# Shaping a nanobody for a viral RNA polymerase

Let's begin with an aspartate. It sits at the end of a short helix, beside an arginine, and our starting nanobody both packs against it and hydrogen-bonds to it. It belongs to the target, a DNA-directed RNA polymerase from Virus NIOZ-UU159, or possibly one domain of it.

Here is the target: MESKANKIISDNDIYKKLNESKVSKPIMTKYEFNQIISQRATMLAHGAVPFVEFDNKEIKNNMELRKIAIKELKEGKLPFIVKRPLPNNKYDLYRVRDLDLVAIQYMF

And the starting nanobody: QLQLVESGGGLVQPGGSLRLSCAASGFTLSDSAMAWVRQPHGKGLEYIATIMGEENAKWYSDSVKGRFTISRDNAKNTLYLQMNSLKPEDTAMYYCAKTPSRSRYSGLLKYKGQGTQVTVSS

The predicted pose of the binder on its target:
Amino acid sequence: MESKANKIISDNDIYKKLNESKVSKPIMTKYEFNQIISQRATMLAHGAVPFVEFDNKEIKNNMELRKIAIKELKEGKLPFIVKRPLPNNKYDLYRVRDLDLVAIQYMF
Amino acid sequence: QLQLVESGGGLVQPGGSLRLSCAASGFTLSDSAMAWVRQPHGKGLEYIATIMGEENAKWYSDSVKGRFTISRDNAKNTLYLQMNSLKPEDTAMYYCAKTPSRSRYSGLLKYKGQGTQVTVSS
């Protein structure tokens, strides 16, 4: 969904929302994990610098880029924010590093 | 070496209050999301309250919302759980935990303390 006619949201609005009490449980969902890792692996494929140490000569395909992204997630190095939709057009915002990985550890 | 030590549990009558403490060493509390989890005898772990790492944002399970308050004192590197209006169903072993989890064993955190028992009974 793209809404270019919507109002501009400032950095203060994002920080205000991050500071609000959460309605949803602060555990990363399978959907969120897949989206985060897919997007990060794509960024790495387009030349983004990894946030973790990794042997560059081991990077041969998307599966290896996915392994780098998962390492970044596990080490708490991903600076992303997840917008989690709630009923009635409400949402929670979470920093990725604040989400518990207990539900998706098997996917590593 | 990461270490978490829970204290402050005990026996209390229904309607009573307790304050649990979790002393942390080997890491800075404010750098991580921290949680209180509980385990009633013979049952699984239940996440009851979380405080985010960089913001003061909190989450509470429906079972404790409005009665329990999670907080931390960064100068003492200590996490707290204020428990008010206690009910018999709050009887459990209480653990603090560092989130995100670092263990392959889902629902169990390798670096949780021995826990502190809270018993709510007449």

Nobody has measured binding here; every structure and outcome is a computed prediction. Residues are numbered sequentially along each chain, with no antibody scheme. Each mutant is built on the best design so far, the incumbent.

## 1. L108G

We first trim the binder's L108, in CDR3, to glycine. The leucine has no lasting contact with the target. L108G is expected to improve binding, and it becomes the incumbent. Glycine makes no lasting contact either, so the contacts don't explain the gain.

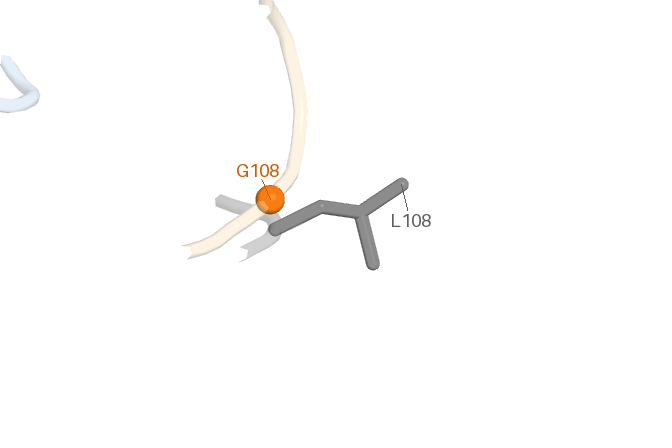
L108G, with the old side chain gray and the new orange; target residues, blue in other close-ups, are too distant to appear. Dashes in these pictures mark polar contacts in a single prediction; only those that persist from model to model count as bonds in the text.

## 2. R102I

In the same loop, R102 rests against the target's K74, and we make it isoleucine. For predicted binding, this is very harmful. The mutant cannot be placed reliably on the target; perhaps the loop accommodates a branched, oily side chain poorly.

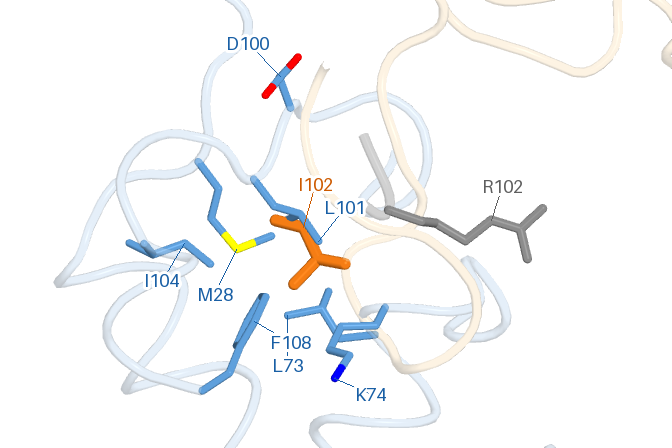
R102I, with target residues including L73, K74 and L101.

## 3. A57N and K58E

Now two edits around CDR2, A57N and K58E. The alanine touches the target's N19, and the lysine shares a backbone hydrogen bond with the target's K22. With both applied, binding is presumably much reduced. No convincing pose emerges, and we can't separate the effect of added bulk from that of reversed charge.

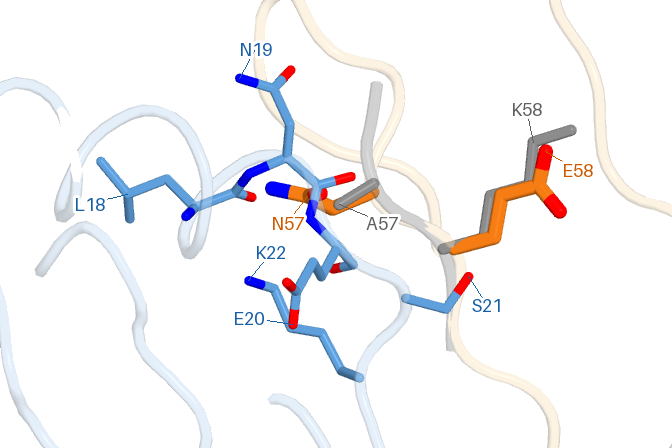
A57N and K58E beside target residues L18 through K22.

## 4. K110T

Threonine replaces K110, which lies late in CDR3 without consistently touching the target. Of the two, incumbent and mutant, the better predicted binder is the incumbent, by far. The mutant's placement is uncertain, and the contacts offer no reason why.

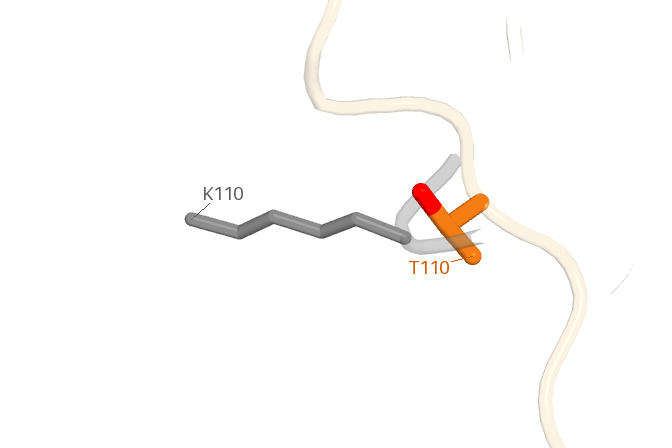
K110T, with no target residue near enough to draw.

## 5. M52H and A57H

Here the binder's M52 and A57 both become histidine. The methionine lies against the target's P26, Y94 and D98, our opening aspartate, and the alanine against its N19. The pair is expected to weaken binding greatly. No dependable pose is found. Either ring might crowd the interface, but neither is tested alone.

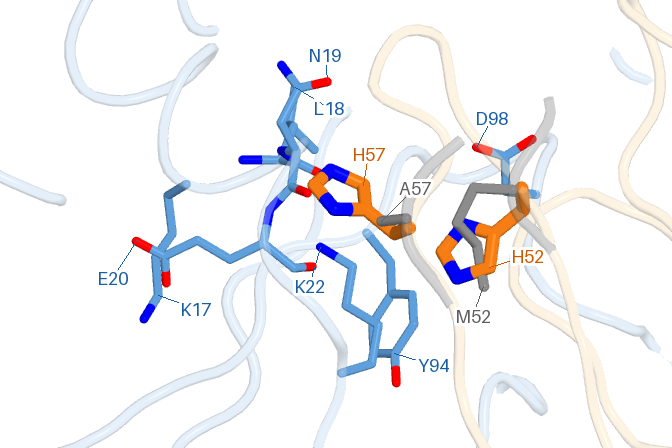
M52H and A57H, with target residues including N19, Y94 and D98.

## 6. W59D

The binder's W59 covers the target's K22, K25 and P26 and hydrogen-bonds to the backbone of its V23 and S24. For modelled binding, changing it to aspartate is severely harmful. The mutant finds no clear seat, probably because a small carboxylate supplies neither the indole's broad face nor its hydrogen-bond donor.

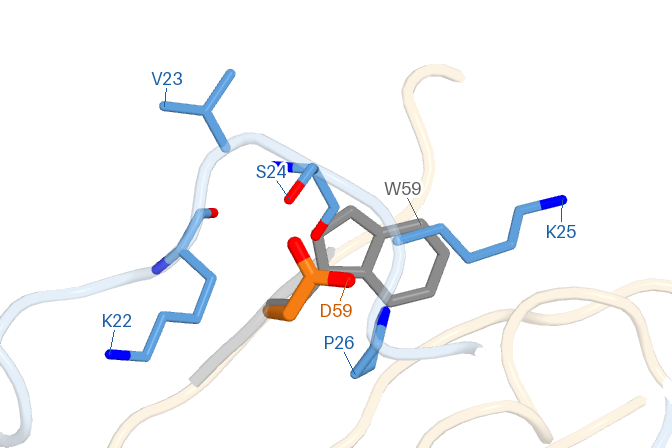
W59D beside the target loop from K22 to P26.

## 7. R102G

We return to the binder's R102, which leans on the target's K74, and try glycine. With R102G applied, binding is presumably enhanced, and the edit joins L108G in the incumbent. The glycine only grazes the target's K74 and E75. Given isoleucine's result, this position may benefit from less bulk or a freer backbone.

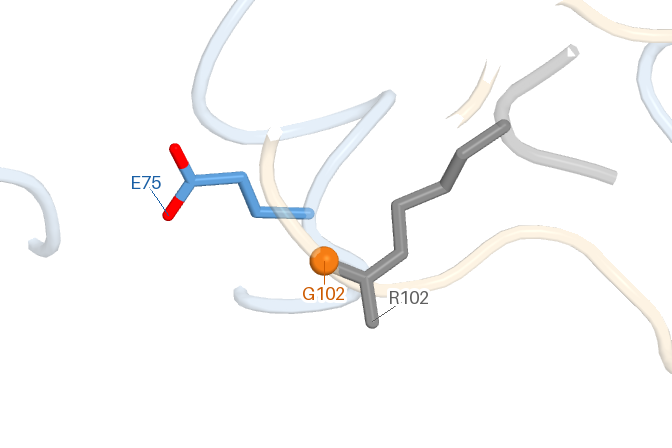
R102G near the target's E75.

## 8. Y105D

Next, aspartate replaces CDR3's Y105, which brushes the target's D100, L101 and V102. Between incumbent and mutant, neither is clearly the better predicted binder, so tyrosine stays. The aspartate lightly meets the target's K74 and Q105, apparently trading one marginal set of contacts for another.

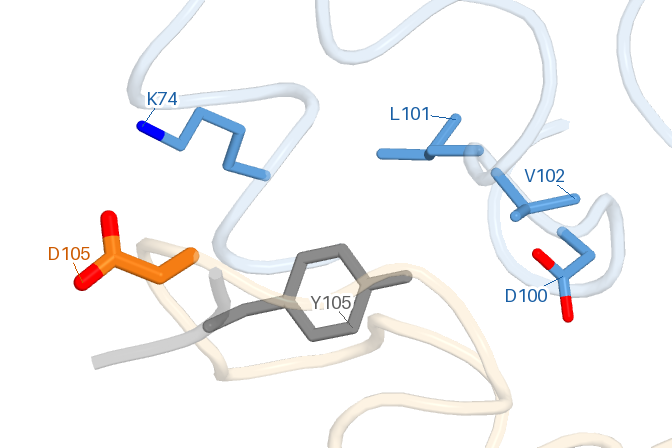
Y105D with the target's K74, D100, L101 and V102.

## 9. K110T with G102 in place

K110T now goes into the updated incumbent, where the lysine still has no persistent target partner. The edit is expected to weaken binding sharply. Threonine has no such partner either, yet the pose moves. The binder's E54 loses its salt bridge to target R97, while its Y47 and E55 leave target V102 and L18, respectively. The lysine may help indirectly, by supporting CDR3's shape.

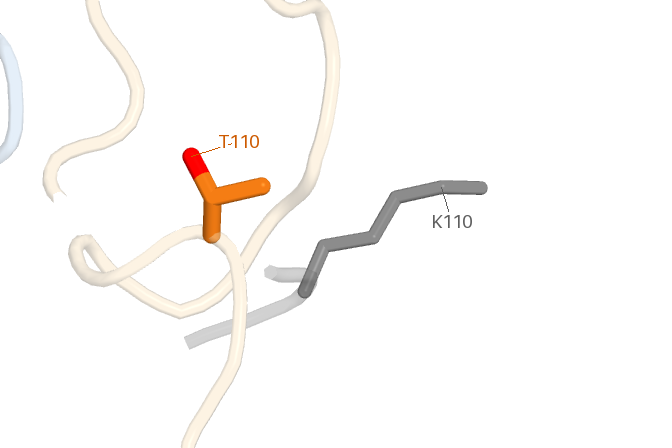
K110T, with the target too far away to appear.

## 10. W59P

Proline takes the place of the binder's W59, which spans the target's K22, S24, K25 and P26 and hydrogen-bonds to that loop's backbone. For predicted binding, the edit is very damaging. No trustworthy pose results. As with aspartate, losing the indole is the likely cause, and proline may also distort the binder's strand.

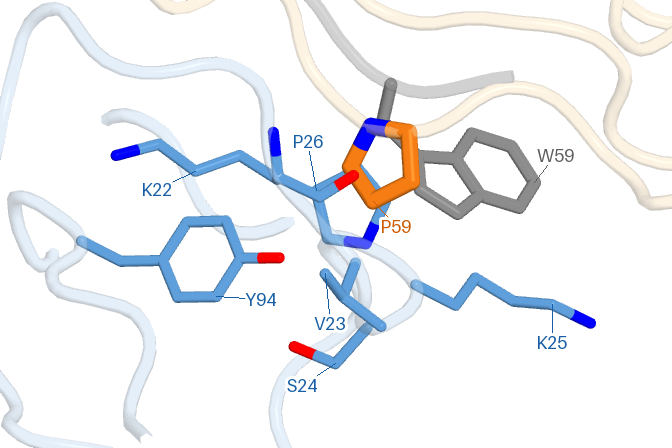
W59P with target residues K22 through P26 and Y94.

## 11. M52Y

This time the binder's M52, nestled against target P26, Y94 and D98, changes alone, to tyrosine. With M52Y applied, binding is presumably far weaker. The complex is too uncertain to read contacts from, but a rigid ring may not fit where flexible methionine does.

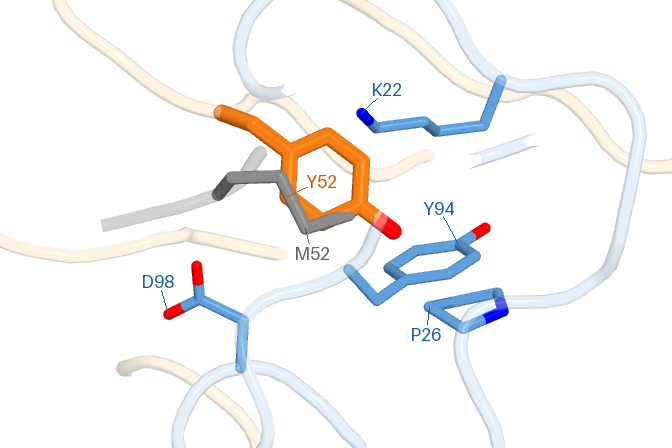
M52Y among the target's K22, P26, Y94 and D98.

## 12. P100G and S101P

Together, P100G and S101P move a proline one step along CDR3. The old proline packs against the target's L101, while the serine skims its K74, E75 and G76. Of the two designs, the better predicted binder is the mutant, so both edits enter the incumbent.

The binder's G100 only brushes target R97, but its P101 settles against target G76, R97 and L101. Meanwhile, the binder's Y47 stops packing against target D100 and V102, and its M52 leaves target K22. A better-seated proline may outweigh those losses, though neither edit can be credited alone.

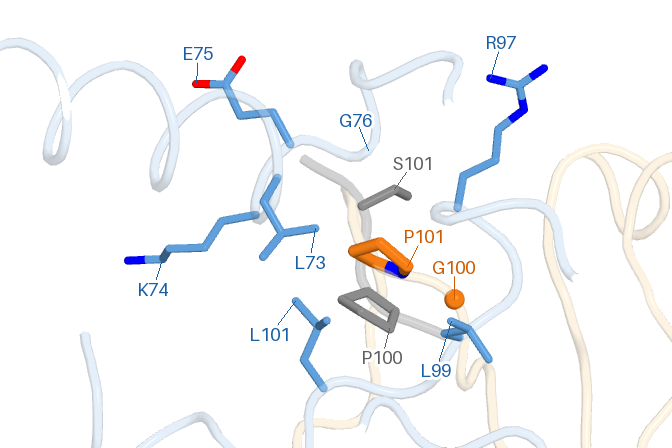
P100G and S101P, with target residues including G76, R97 and L101.

## 13. K58T

The binder's K58, paired backbone to backbone with the target's K22, becomes threonine. K58T is expected to leave binding about as is, and we keep the lysine. The backbone bond survives, plausibly because it needs no particular side chain. The binder's Y105 loses a hydrogen bond to target D100, at little apparent cost.

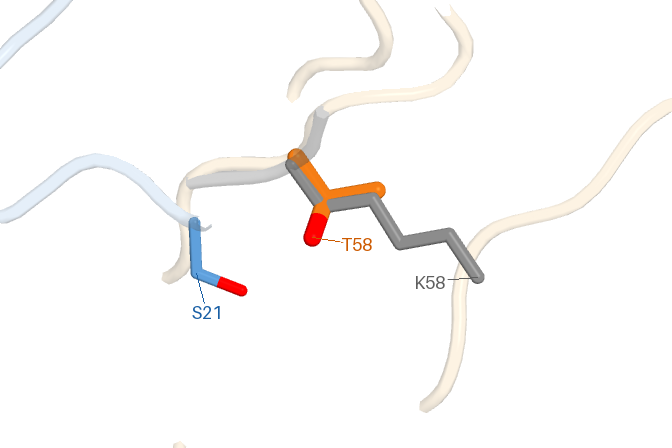
K58T near the target's S21.

## 14. M52L

Now leucine stands in for the binder's M52, which still contacts target P26, Y94 and D98. For computed binding, M52L is harmful. Leucine keeps those partners and adds target K22, but target R95 loses its salt bridge with the binder's E54 and its packing with the binder's E55. Branching may nudge CDR2 out of position.

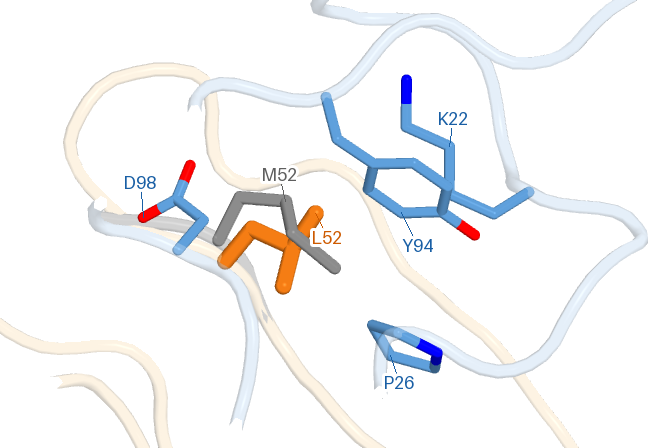
M52L with the target's K22, P26, Y94 and D98.

## 15. G53K

Next door, lysine replaces the binder's G53, whose backbone hydrogen-bonds to target D98. With G53K applied, binding is presumably reduced. That bond disappears, and lysine finds no stable partner. The binder's E54 takes over target L18 and N19 from its neighbour E55, which also stops packing against target R95. A side chain here seems to rearrange the turn.

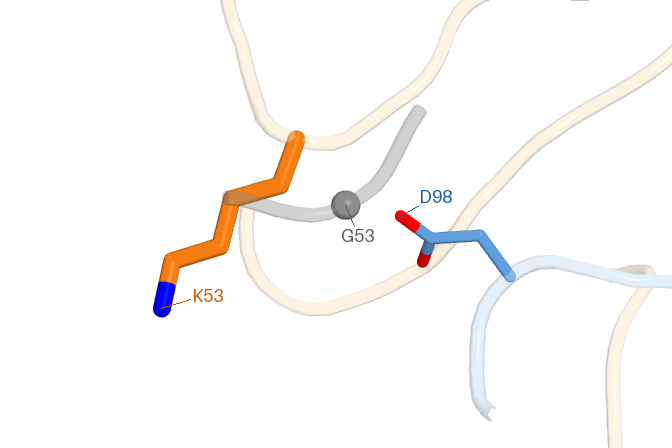
G53K beside the target's D98.

## 16. M52F

Phenylalanine replaces the binder's M52 against target P26, Y94 and D98. Of incumbent and mutant, the better predicted binder is the incumbent, by a wide margin. The ring keeps those contacts and reaches target K22, and the binder's Y47 regains packing on target D100. However, the binder's G53 loses its bond to target D98, suggesting that the bulk displaces the neighbouring backbone.

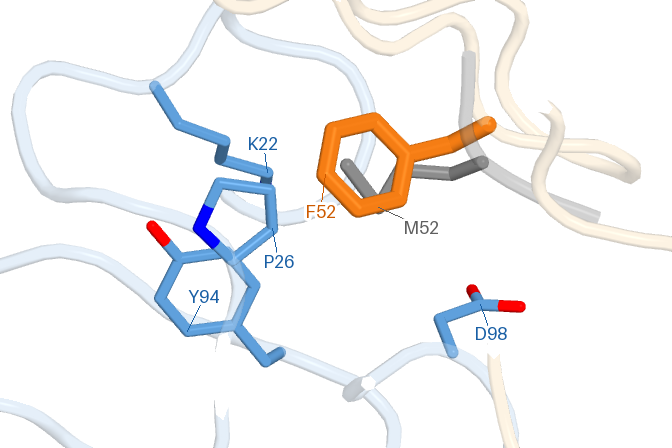
M52F among the target's K22, P26, Y94 and D98.

## What this target wants

The best design carries P100G, S101P, R102G and L108G. Its interface is confidently modelled, and it is predicted to bind far better than the start.

Here is its sequence: QLQLVESGGGLVQPGGSLRLSCAASGFTLSDSAMAWVRQPHGKGLEYIATIMGEENAKWYSDSVKGRFTISRDNAKNTLYLQMNSLKPEDTAMYYCAKTGPGSRYSGGLKYKGQGTQVTVSS

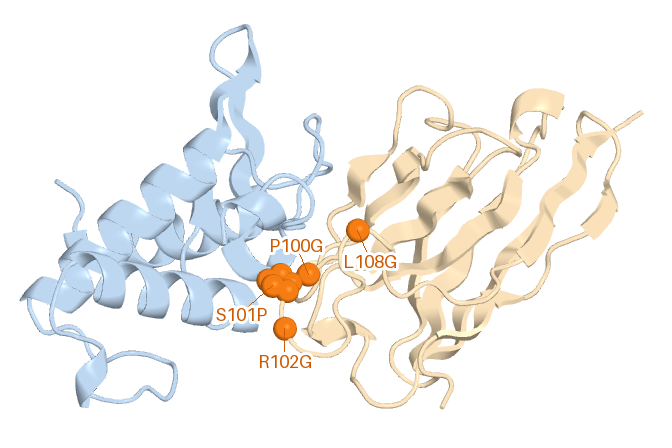
The final complex, target pale blue and binder pale orange, with P100G, S101P, R102G and L108G as orange spheres.

Around CDR2, the predictions favor what we started with: flexible methionine at 52 against target P26, Y94 and D98, glycine at 53 for the backbone bond to that aspartate, and tryptophan at 59 across the target's K22 to P26 loop. The binder's acidic E54 and E55 form salt bridges with target R95, and E54 with R97 too, though neither glutamate is tested directly.

In CDR3, they favor glycine, proline and glycine at 100 to 102. The proline packs against target G76, R97 and L101, and G102 now bonds backbone to backbone with target K74. They also prefer glycine at 108, while the binder tolerates threonine at 58 and, in an earlier incumbent, aspartate at 105.

They argue against rings or leucine at binder position 52, lysine at 53, losing W59, pairing A57N with K58E, isoleucine at 102 and threonine at 110. In these models, an extra contact is a poor trade if it disturbs CDR2's hold on the target's D98 and nearby arginines.